The binder covers a mostly helical patch on a bacterial HTH arsR-type domain-containing protein. Small polar side chains and a pair of histidines sit beside a hydrophobic loop, with charged residues around the edges.

Target: MQIRSDDRQTRDAEIAALAKALSHPARIRILRMLQAAPGCIGGEIVETIGLAQSTVSEHLRILKAAGVISGEIDGPRICYALTPAALAPLTDLISGLTPSPAGACCLPAAKDIA

Starting binder: GKSIKEYADEHMEVLREFSDIHPELTDEALSIFEEAEEREDMEELMRKFLEFLEKYAKEHPKVRELLEEDKKLIARN

Predicted complex (target, then binder):
Amino acid sequence: MQIRSDDRQTRDAEIAALAKALSHPARIRILRMLQAAPGCIGGEIVETIGLAQSTVSEHLRILKAAGVISGEIDGPRICYALTPAALAPLTDLISGLTPSPAGACCLPAAKDIA
Amino acid sequence: GKSIKEYADEHMEVLREFSDIHPELTDEALSIFEEAEEREDMEELMRKFLEFLEKYAKEHPKVRELLEEDKKLIARN
């Protein structure tokens, strides 16, 4: 008998890893930069962000390890770009977080609504 | 003296080795450096980072080496 609970736990872990990759303000700023200017090289990111070079490099490594960005070699440099498809499991979770109106046991009392 | 960016660069060279194993350690260090850069407060950086290093030094010899180096720097004033 095949057990499907392992597949769900794997998907939950993948979603959690994506969320962790996004859970730092500097990484959000990097993602916004790459959205506005695809293919930025690491030096341009460091100059724009204003953080230490090693700090920016580690943020980029974290995002790349999670698959949220890609790094493409272009001669002696690495060009970074977004990989939006990698975020689909997290996007699907967030889009689907709509509480069921029926049967919820923790709904606030109606008279507490302004 | 040593700038906050120079301090961050030196310490991240050591801490990079732990990033895959201890991502929370890495994010904590990154936050300390970035907060210190924003406030331009080297003294607060040294205090917070020593606390951070002491938290992880028991299990990680290279972190302990870094802690001992920072303690010597602070003791010399």
């Amino acid at each position: 008998m095949q057990i499907r609970s392992d597949d769900r736990q794997t998907r939950d872990a993948e979603i959690a890893a994506l969320a962790k990759a996004l859970s730092h303000p500097a990484r959000i700023r990097i993602l916004r930069m790459l959205q506005a200017a695809p293919g930025c090289i690491g030096g341009e990111i460091v100059e724009t962000i204003g953080l230490a070079q090693s700090t920016v490099s580690e943020h980029l490594r974290i995002l790349k390890a999670a698959g949220v960005i890609s790094g493409e070699i272009d001669g002696p440099r690495i060009c970074y770009a977004l990989t939006p498809a990698a975020l689909a499991p997290l996007t699907d979770l967030i889009s689907g977080l709509t509480p069921s109106p029926a049967g919820a046991c923790c709904l606030p009392a109606a008279k507490d609504i302004a | 003296g040593k700038s906050i960016k120079e301090y961050a660069d030196e310490h991240m060279e050591v801490l990079r080795e732990f990033s895959d194993i201890h991502p929370e350690l890495t994010d904590e260090a990154l936050s300390i450096f970035e907060e210190a850069e924003e406030r331009e407060d080297m003294e607060e950086l040294m205090r917070k980072f020593l606390e951070f290093l002491e938290k992880y030094a028991k299990e990680h010899p290279k972190v302990r080496e870094l802690l001992e180096e920072d303690k010597k720097l602070i003791a010399r004033n």

All structures and outcomes here are computed, with no experiments behind them. The binder starts with helix 1 against the target's Ala52, Ser54, Glu58 and Arg61, and helix 2 running across its His24, Leu51, Thr55 and His59. Each mutant is compared with the baseline, meaning the best design so far.

In the model, A8Q, D9F and M12N together appear to impair binding, and no reliable pose emerges. All lie in helix 1, where Ala8 grazes the target, Asp9 hydrogen-bonds to target Ser54, and Met12 rests on target Ser54 and Glu58. Phenylalanine cannot make those hydrogen bonds, which may be part of the problem.

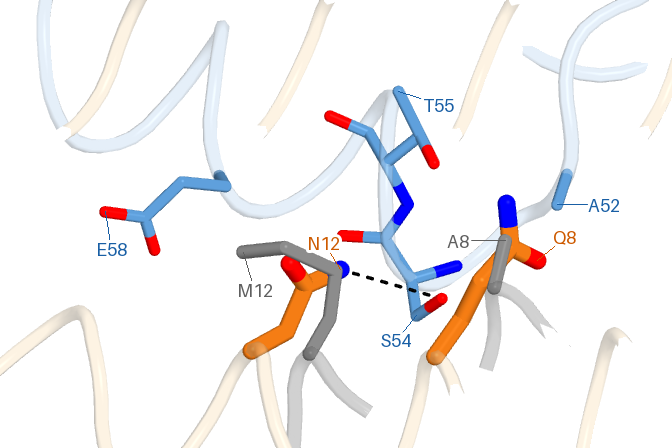
A8Q and M12N near target Ala52, Ser54, Thr55 and Glu58, with old side chains gray, new ones orange and target residues blue. Each close-up shows one of several predicted models, with close polar atoms joined by dashes; the text goes by what most predictions agree on, which may be fewer bonds.

The next mutant carries D9Y and R16K, and the predicted outcome is a decline. Its placement is uncertain too. Binder Arg16 only brushes the target, so I suspect the loss of Asp9, whose short carboxylate engages both the backbone and side chain of target Ser54.

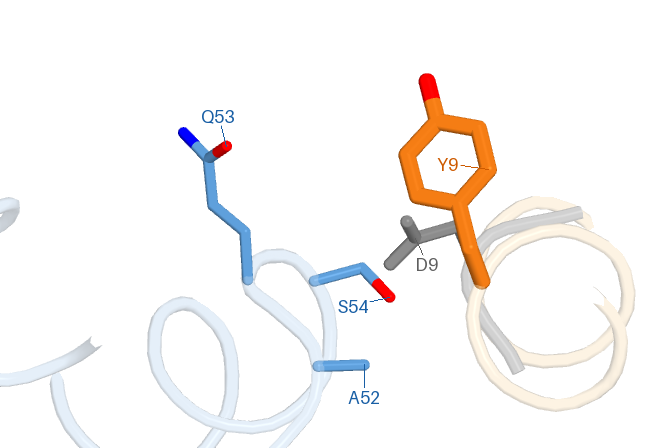
D9Y beside target Ala52, Gln53 and Ser54.

With K5L, D27T and L30W, the modelled hold on the target loosens sharply, leaving no dependable pose. In the baseline, Lys5 touches target Ala52, Asp27 pairs with target Arg27, and Leu30 nestles among target Thr55, Glu58 and His59. Tryptophan may be too large for that central spot.

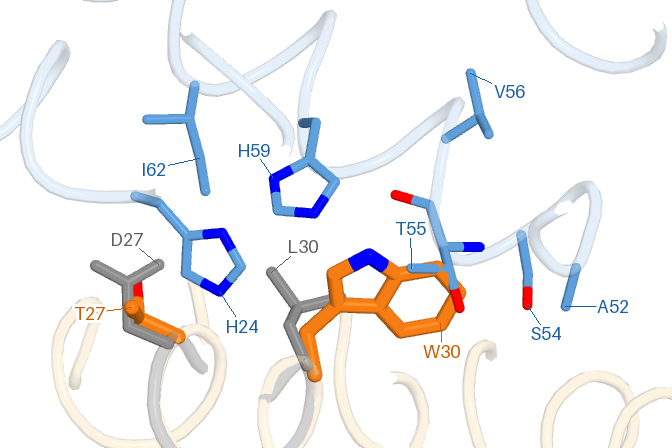
L30W and D27T laid onto the baseline pose, near target His24, Thr55 and His59.

Given E13K and S31D, the binder is predicted to outperform the baseline by a wide margin, and both changes are kept. Binder position 13 has no steady contact either way, while Asp31 hydrogen-bonds to target His24 just as serine did. A carboxylate may suit histidine better, but the contacts, with gains and losses elsewhere, don't explain so large an effect.

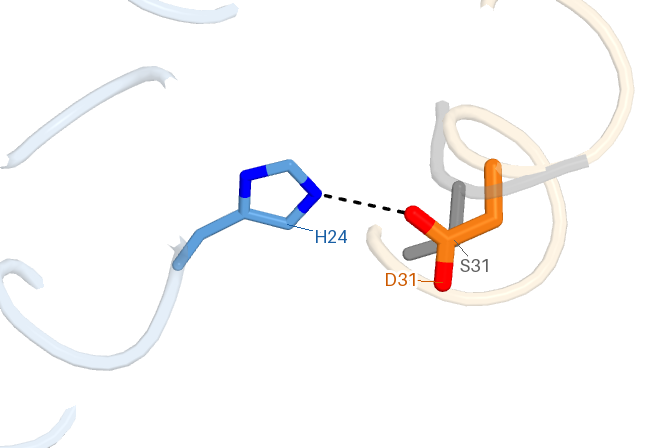
S31D next to target His24.

A8L plus M12Y appears to impair predicted binding severely. Binder Leu8 gains contacts with target Ala52 and Ser54, but Tyr12 touches only Ser54, where methionine also reached Thr55. Binder Glu37 loses a hydrogen bond to Thr55 as well. The added bulk in helix 1 may be shifting how helix 2 sits.

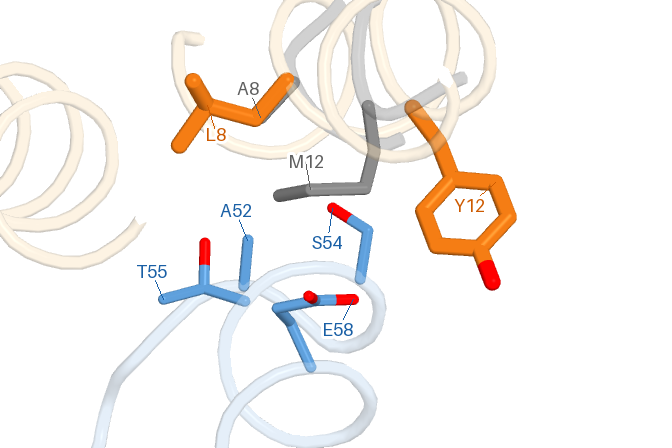
M12Y and A8L facing target Ala52, Ser54, Thr55 and Glu58.

The changes R16V and E34S come next, and computed binding declines. Valine replaces a salt bridge to target Glu58 with simple packing, though it also removes a like charge near target Arg61. Binder Ser34 still hydrogen-bonds to target His59 but gives up glutamate's packing on Leu51, Thr55 and His59, suggesting that the hydrogen bond alone is not enough.

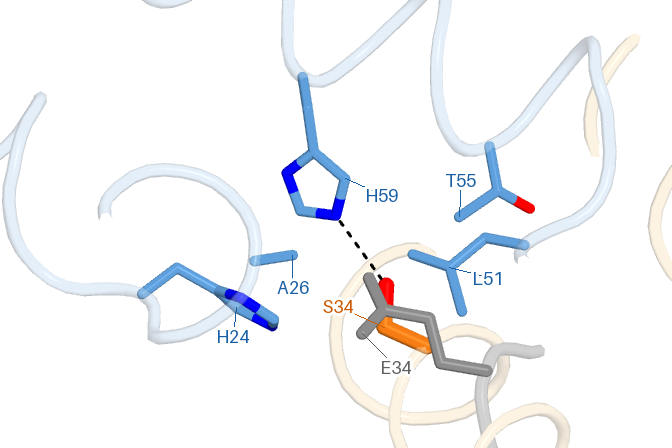
E34S near target Leu51, Thr55 and His59.

With M12Y and D27E, the predicted hold loosens greatly. Binder Glu27 keeps the salt bridge to target Arg27 but leaves target His24, while Tyr12 covers target Ser54, Thr55 and Glu58. The contacts give little reason for such a drop, although M12Y has now appeared in two poor mutants.

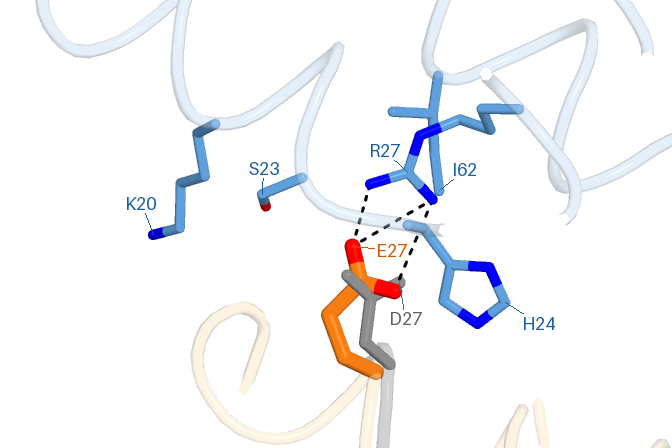
D27E near target Lys20, His24 and Arg27.

A mutant with D9Y, E24D and E34H is expected to underperform the baseline badly, and it cannot be placed with confidence. Binder Glu24 only skims target Lys20. Likelier causes are the loss of Asp9 at target Ser54 and of Glu34 at target Leu51, Thr55 and His59.

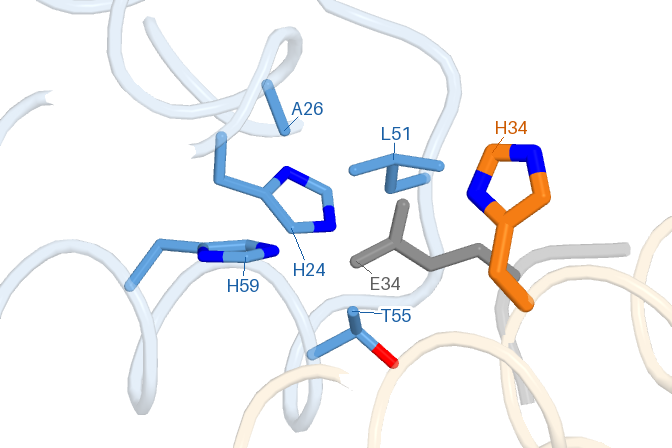
E34H among target His24, Leu51, Thr55 and His59.

V14I and E34Y appear to improve modelled binding, and the pair enters the baseline. Binder position 14 stays off the interface. Tyr34 gives up the hydrogen bond to target His59 and lies against target His24, Pro25, Ala26 and Leu51, a largely nonpolar surface that plausibly suits an aromatic ring. Binder Lys5 also picks up a hydrogen bond to the backbone of target Gly50.

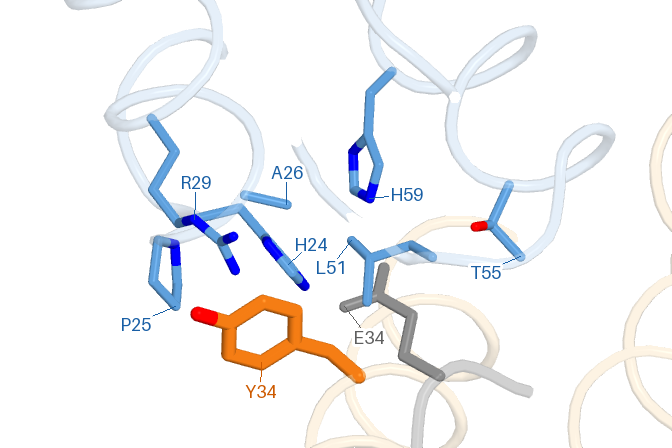
E34Y with target His24, Pro25, Ala26, Leu51 and His59.

F33M and E37L are introduced in helix 2, and the predicted result is a steep decline. Methionine touches target Thr55 as phenylalanine did. Leucine stays on target Leu51 but cannot make glutamate's hydrogen bond to the Ala52 backbone, and binder Lys5 loses target Gly50 and Leu51. This loop seems to want polar partners as well as packing.

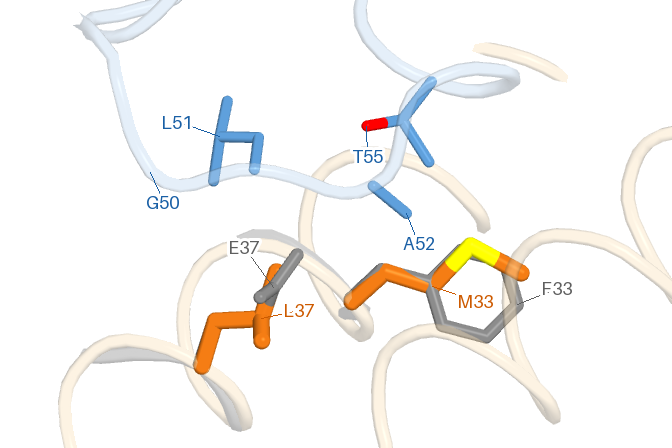
E37L and F33M near target Gly50, Leu51, Ala52 and Thr55.

With K5A and F33M, the computed hold again loosens markedly. Alanine reaches only target Ala52, whereas lysine also packed on Leu51 and bonded to Gly50. Binder Met33 now scarcely meets target Thr55, and Leu30 slips off it. Either change could be responsible.

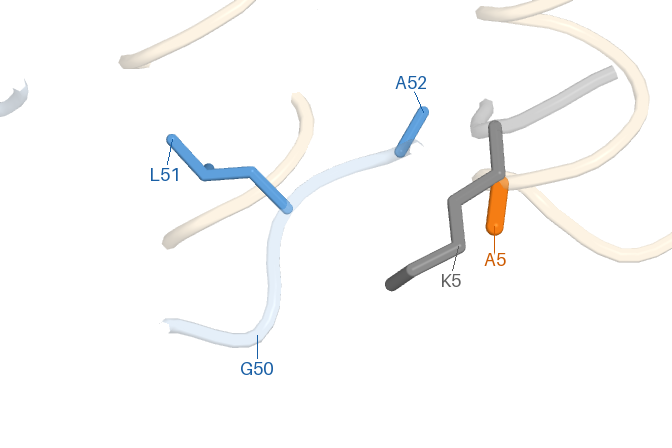
K5A beside target Gly50, Leu51 and Ala52.

Carrying T26I, F33V and E51K, the binder is predicted to underperform the baseline. Isoleucine packs on target Glu58, which threonine hardly reached, valine still touches target Thr55, and binder position 51 has no steady contact. Binder Ser19 loses its hydrogen bond to Glu58. The smaller side chain at 33 may also support helix 2 less well.

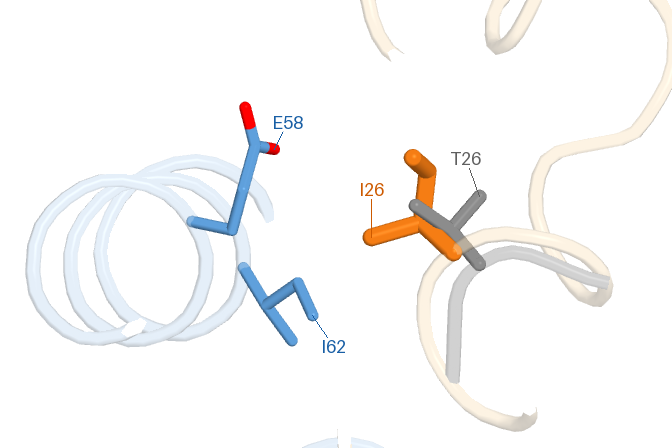
T26I near target Glu58 and Ile62.

D20Y with L30K appears to impair predicted binding heavily, and no trustworthy pose is found. Binder Asp20 has no steady contact in this baseline, so suspicion falls on Leu30. Lysine would bring a charge into the snug space between target Thr55, Glu58 and His59.

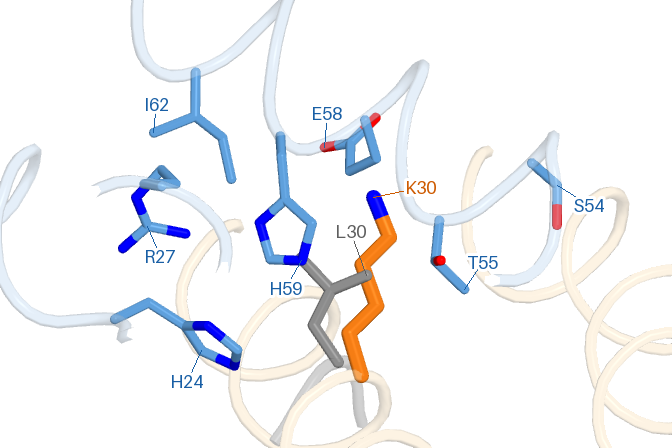
L30K laid onto the baseline pose, near target Thr55, Glu58 and His59.

The binder next receives T26I, F49M and E65K, and the modelled outcome is an improvement, so all three carry forward. Only Ile26 contacts the target, again packing on Glu58, presumably along its nonpolar stem. The others lie in helices 3 and 4. Since T26I also appeared in a weaker mutant, it cannot take the credit alone.

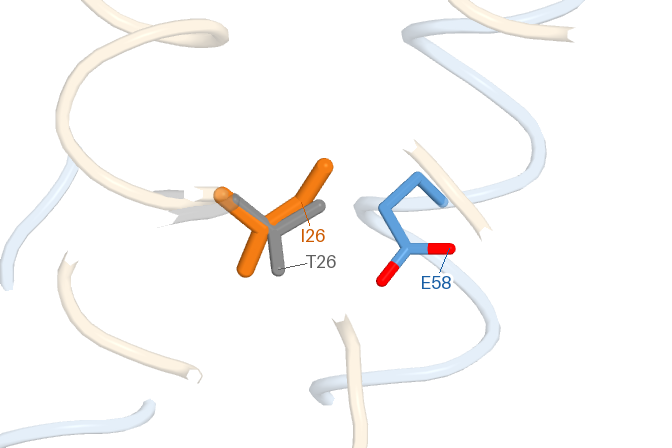
T26I against target Glu58.

With F33L, E37R and E38D, the predicted hold loosens. Leucine makes only glancing contact with target Thr55, which phenylalanine packed against. Arginine drops the hydrogen bond to target Ala52 and sits close to target Arg29, while the shorter Asp38 loses glutamate's salt bridge to that residue. The charge balance around Arg29 probably suffers.

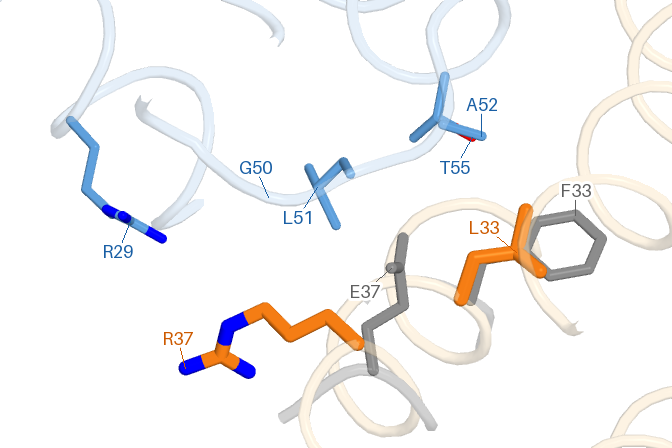
E37R and F33L near target Arg29, Leu51, Ala52 and Thr55.

A mutant with D9E and Y34D is expected to fall far below the baseline. Binder Glu9 keeps its bonds to target Ser54 and adds Gln53. Asp34 hydrogen-bonds to target Thr55 and His59 but uncovers Pro25 and Ala26, and binder Asp31 lets go of target His24. The new polar contacts apparently do not make up for the missing ring.

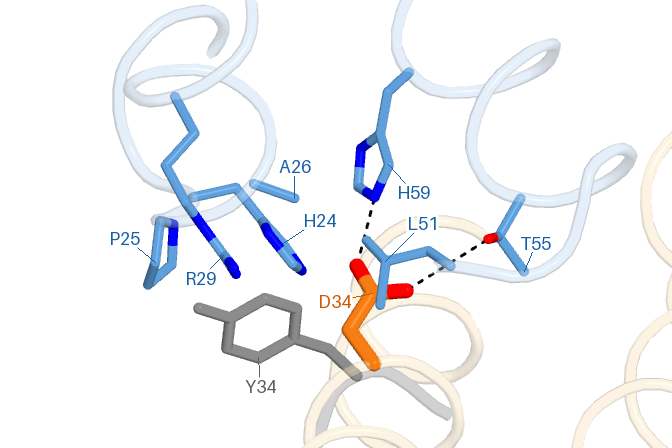
Y34D with target His24, Pro25, Ala26, Thr55 and His59.

M12F, L30A and Y34W appear to damage modelled binding severely, with no convincing pose. Rings enlarge the binder residues facing target Ser54 and Pro25, while alanine removes most of the side chain that met target Thr55, Glu58 and His59. Crowding and a cavity are both plausible.

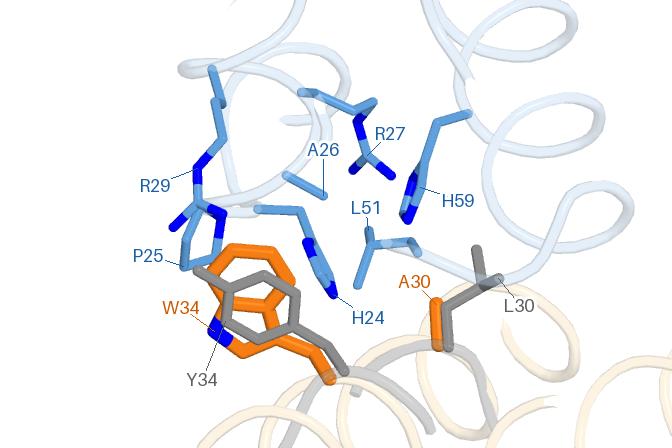
Y34W and L30A near target His24, Pro25, Ala26 and His59.

M12S and E37K are made together, and computed binding declines steeply. Serine just grazes target Ser54 and no longer reaches Glu58, both of which methionine covered. Lysine stays on target Leu51 without the hydrogen bond to Ala52, and binder Lys5 loses target Gly50. Both ends of the contact around the loop seem weakened.

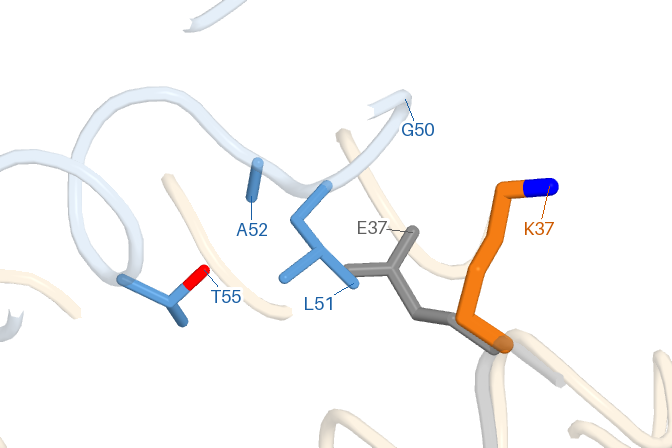
E37K near target Gly50, Leu51 and Ala52.

With D27E and E37R, the predicted hold is about unchanged, and the baseline stays. Binder Glu27 forms a salt bridge with target Arg27, which aspartate was only brushing. Arginine trades the hydrogen bond to target Ala52 for one to the Gly50 backbone, which binder Lys5 gives up. These gains and losses may cancel.

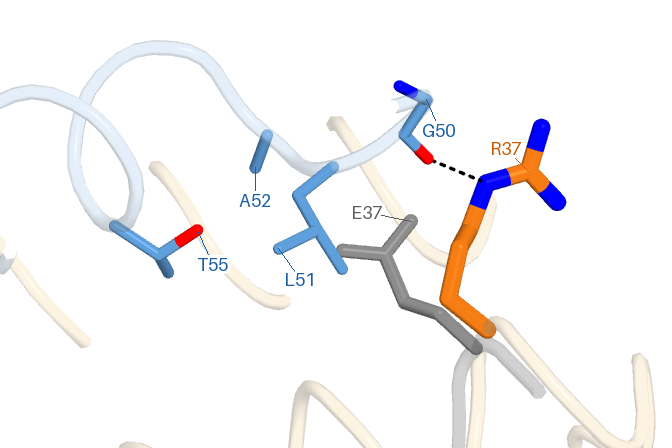
E37R beside target Gly50, Leu51 and Ala52.

The best design overall carries E13K, V14I, T26I, S31D, E34Y, F49M and E65K. It has a confident modelled interface and is predicted to bind far better than the start.

Final binder: GKSIKEYADEHMKILREFSDIHPELIDEALDIFYEAEEREDMEELMRKMLEFLEKYAKEHPKVRKLLEEDKKLIARN

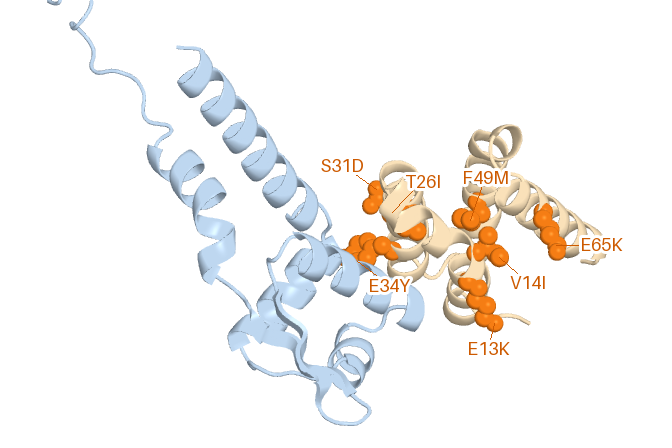
The final complex, with the target pale blue, the binder pale orange and side chains that differ from the start as orange spheres.

So what does this target want? Every mutant combines changes, so single positions remain inferences. The predictions favor a nonpolar center, with binder Met12 on target Ser54 and Glu58, Leu30 among target Thr55, Glu58 and His59, and Phe33 on target Thr55. Every mutant replacing one of these fares worse. They also favor binder Tyr34 over target His24, Pro25, Ala26 and Leu51, and accept Ile26 against target Glu58.

Around that center, the models prefer well-placed polar groups: binder Asp9 at target Ser54, Asp31 at target His24, and long side chains at 5 and 37 that can hydrogen-bond to the backbone of the target's Gly50 to Ala52 loop. Lys5 and Glu37 do this, and Arg37 is tolerated alongside Glu27. At the rim, binder Asp20, Glu24 and Glu38 pair with target Arg61, Lys20 and Arg29, respectively. The predictions argue against aromatic rings at binder positions 9 and 12, a charge or a big size change at 30, small polar residues at 34, and stripping the polar groups from 5 or 37.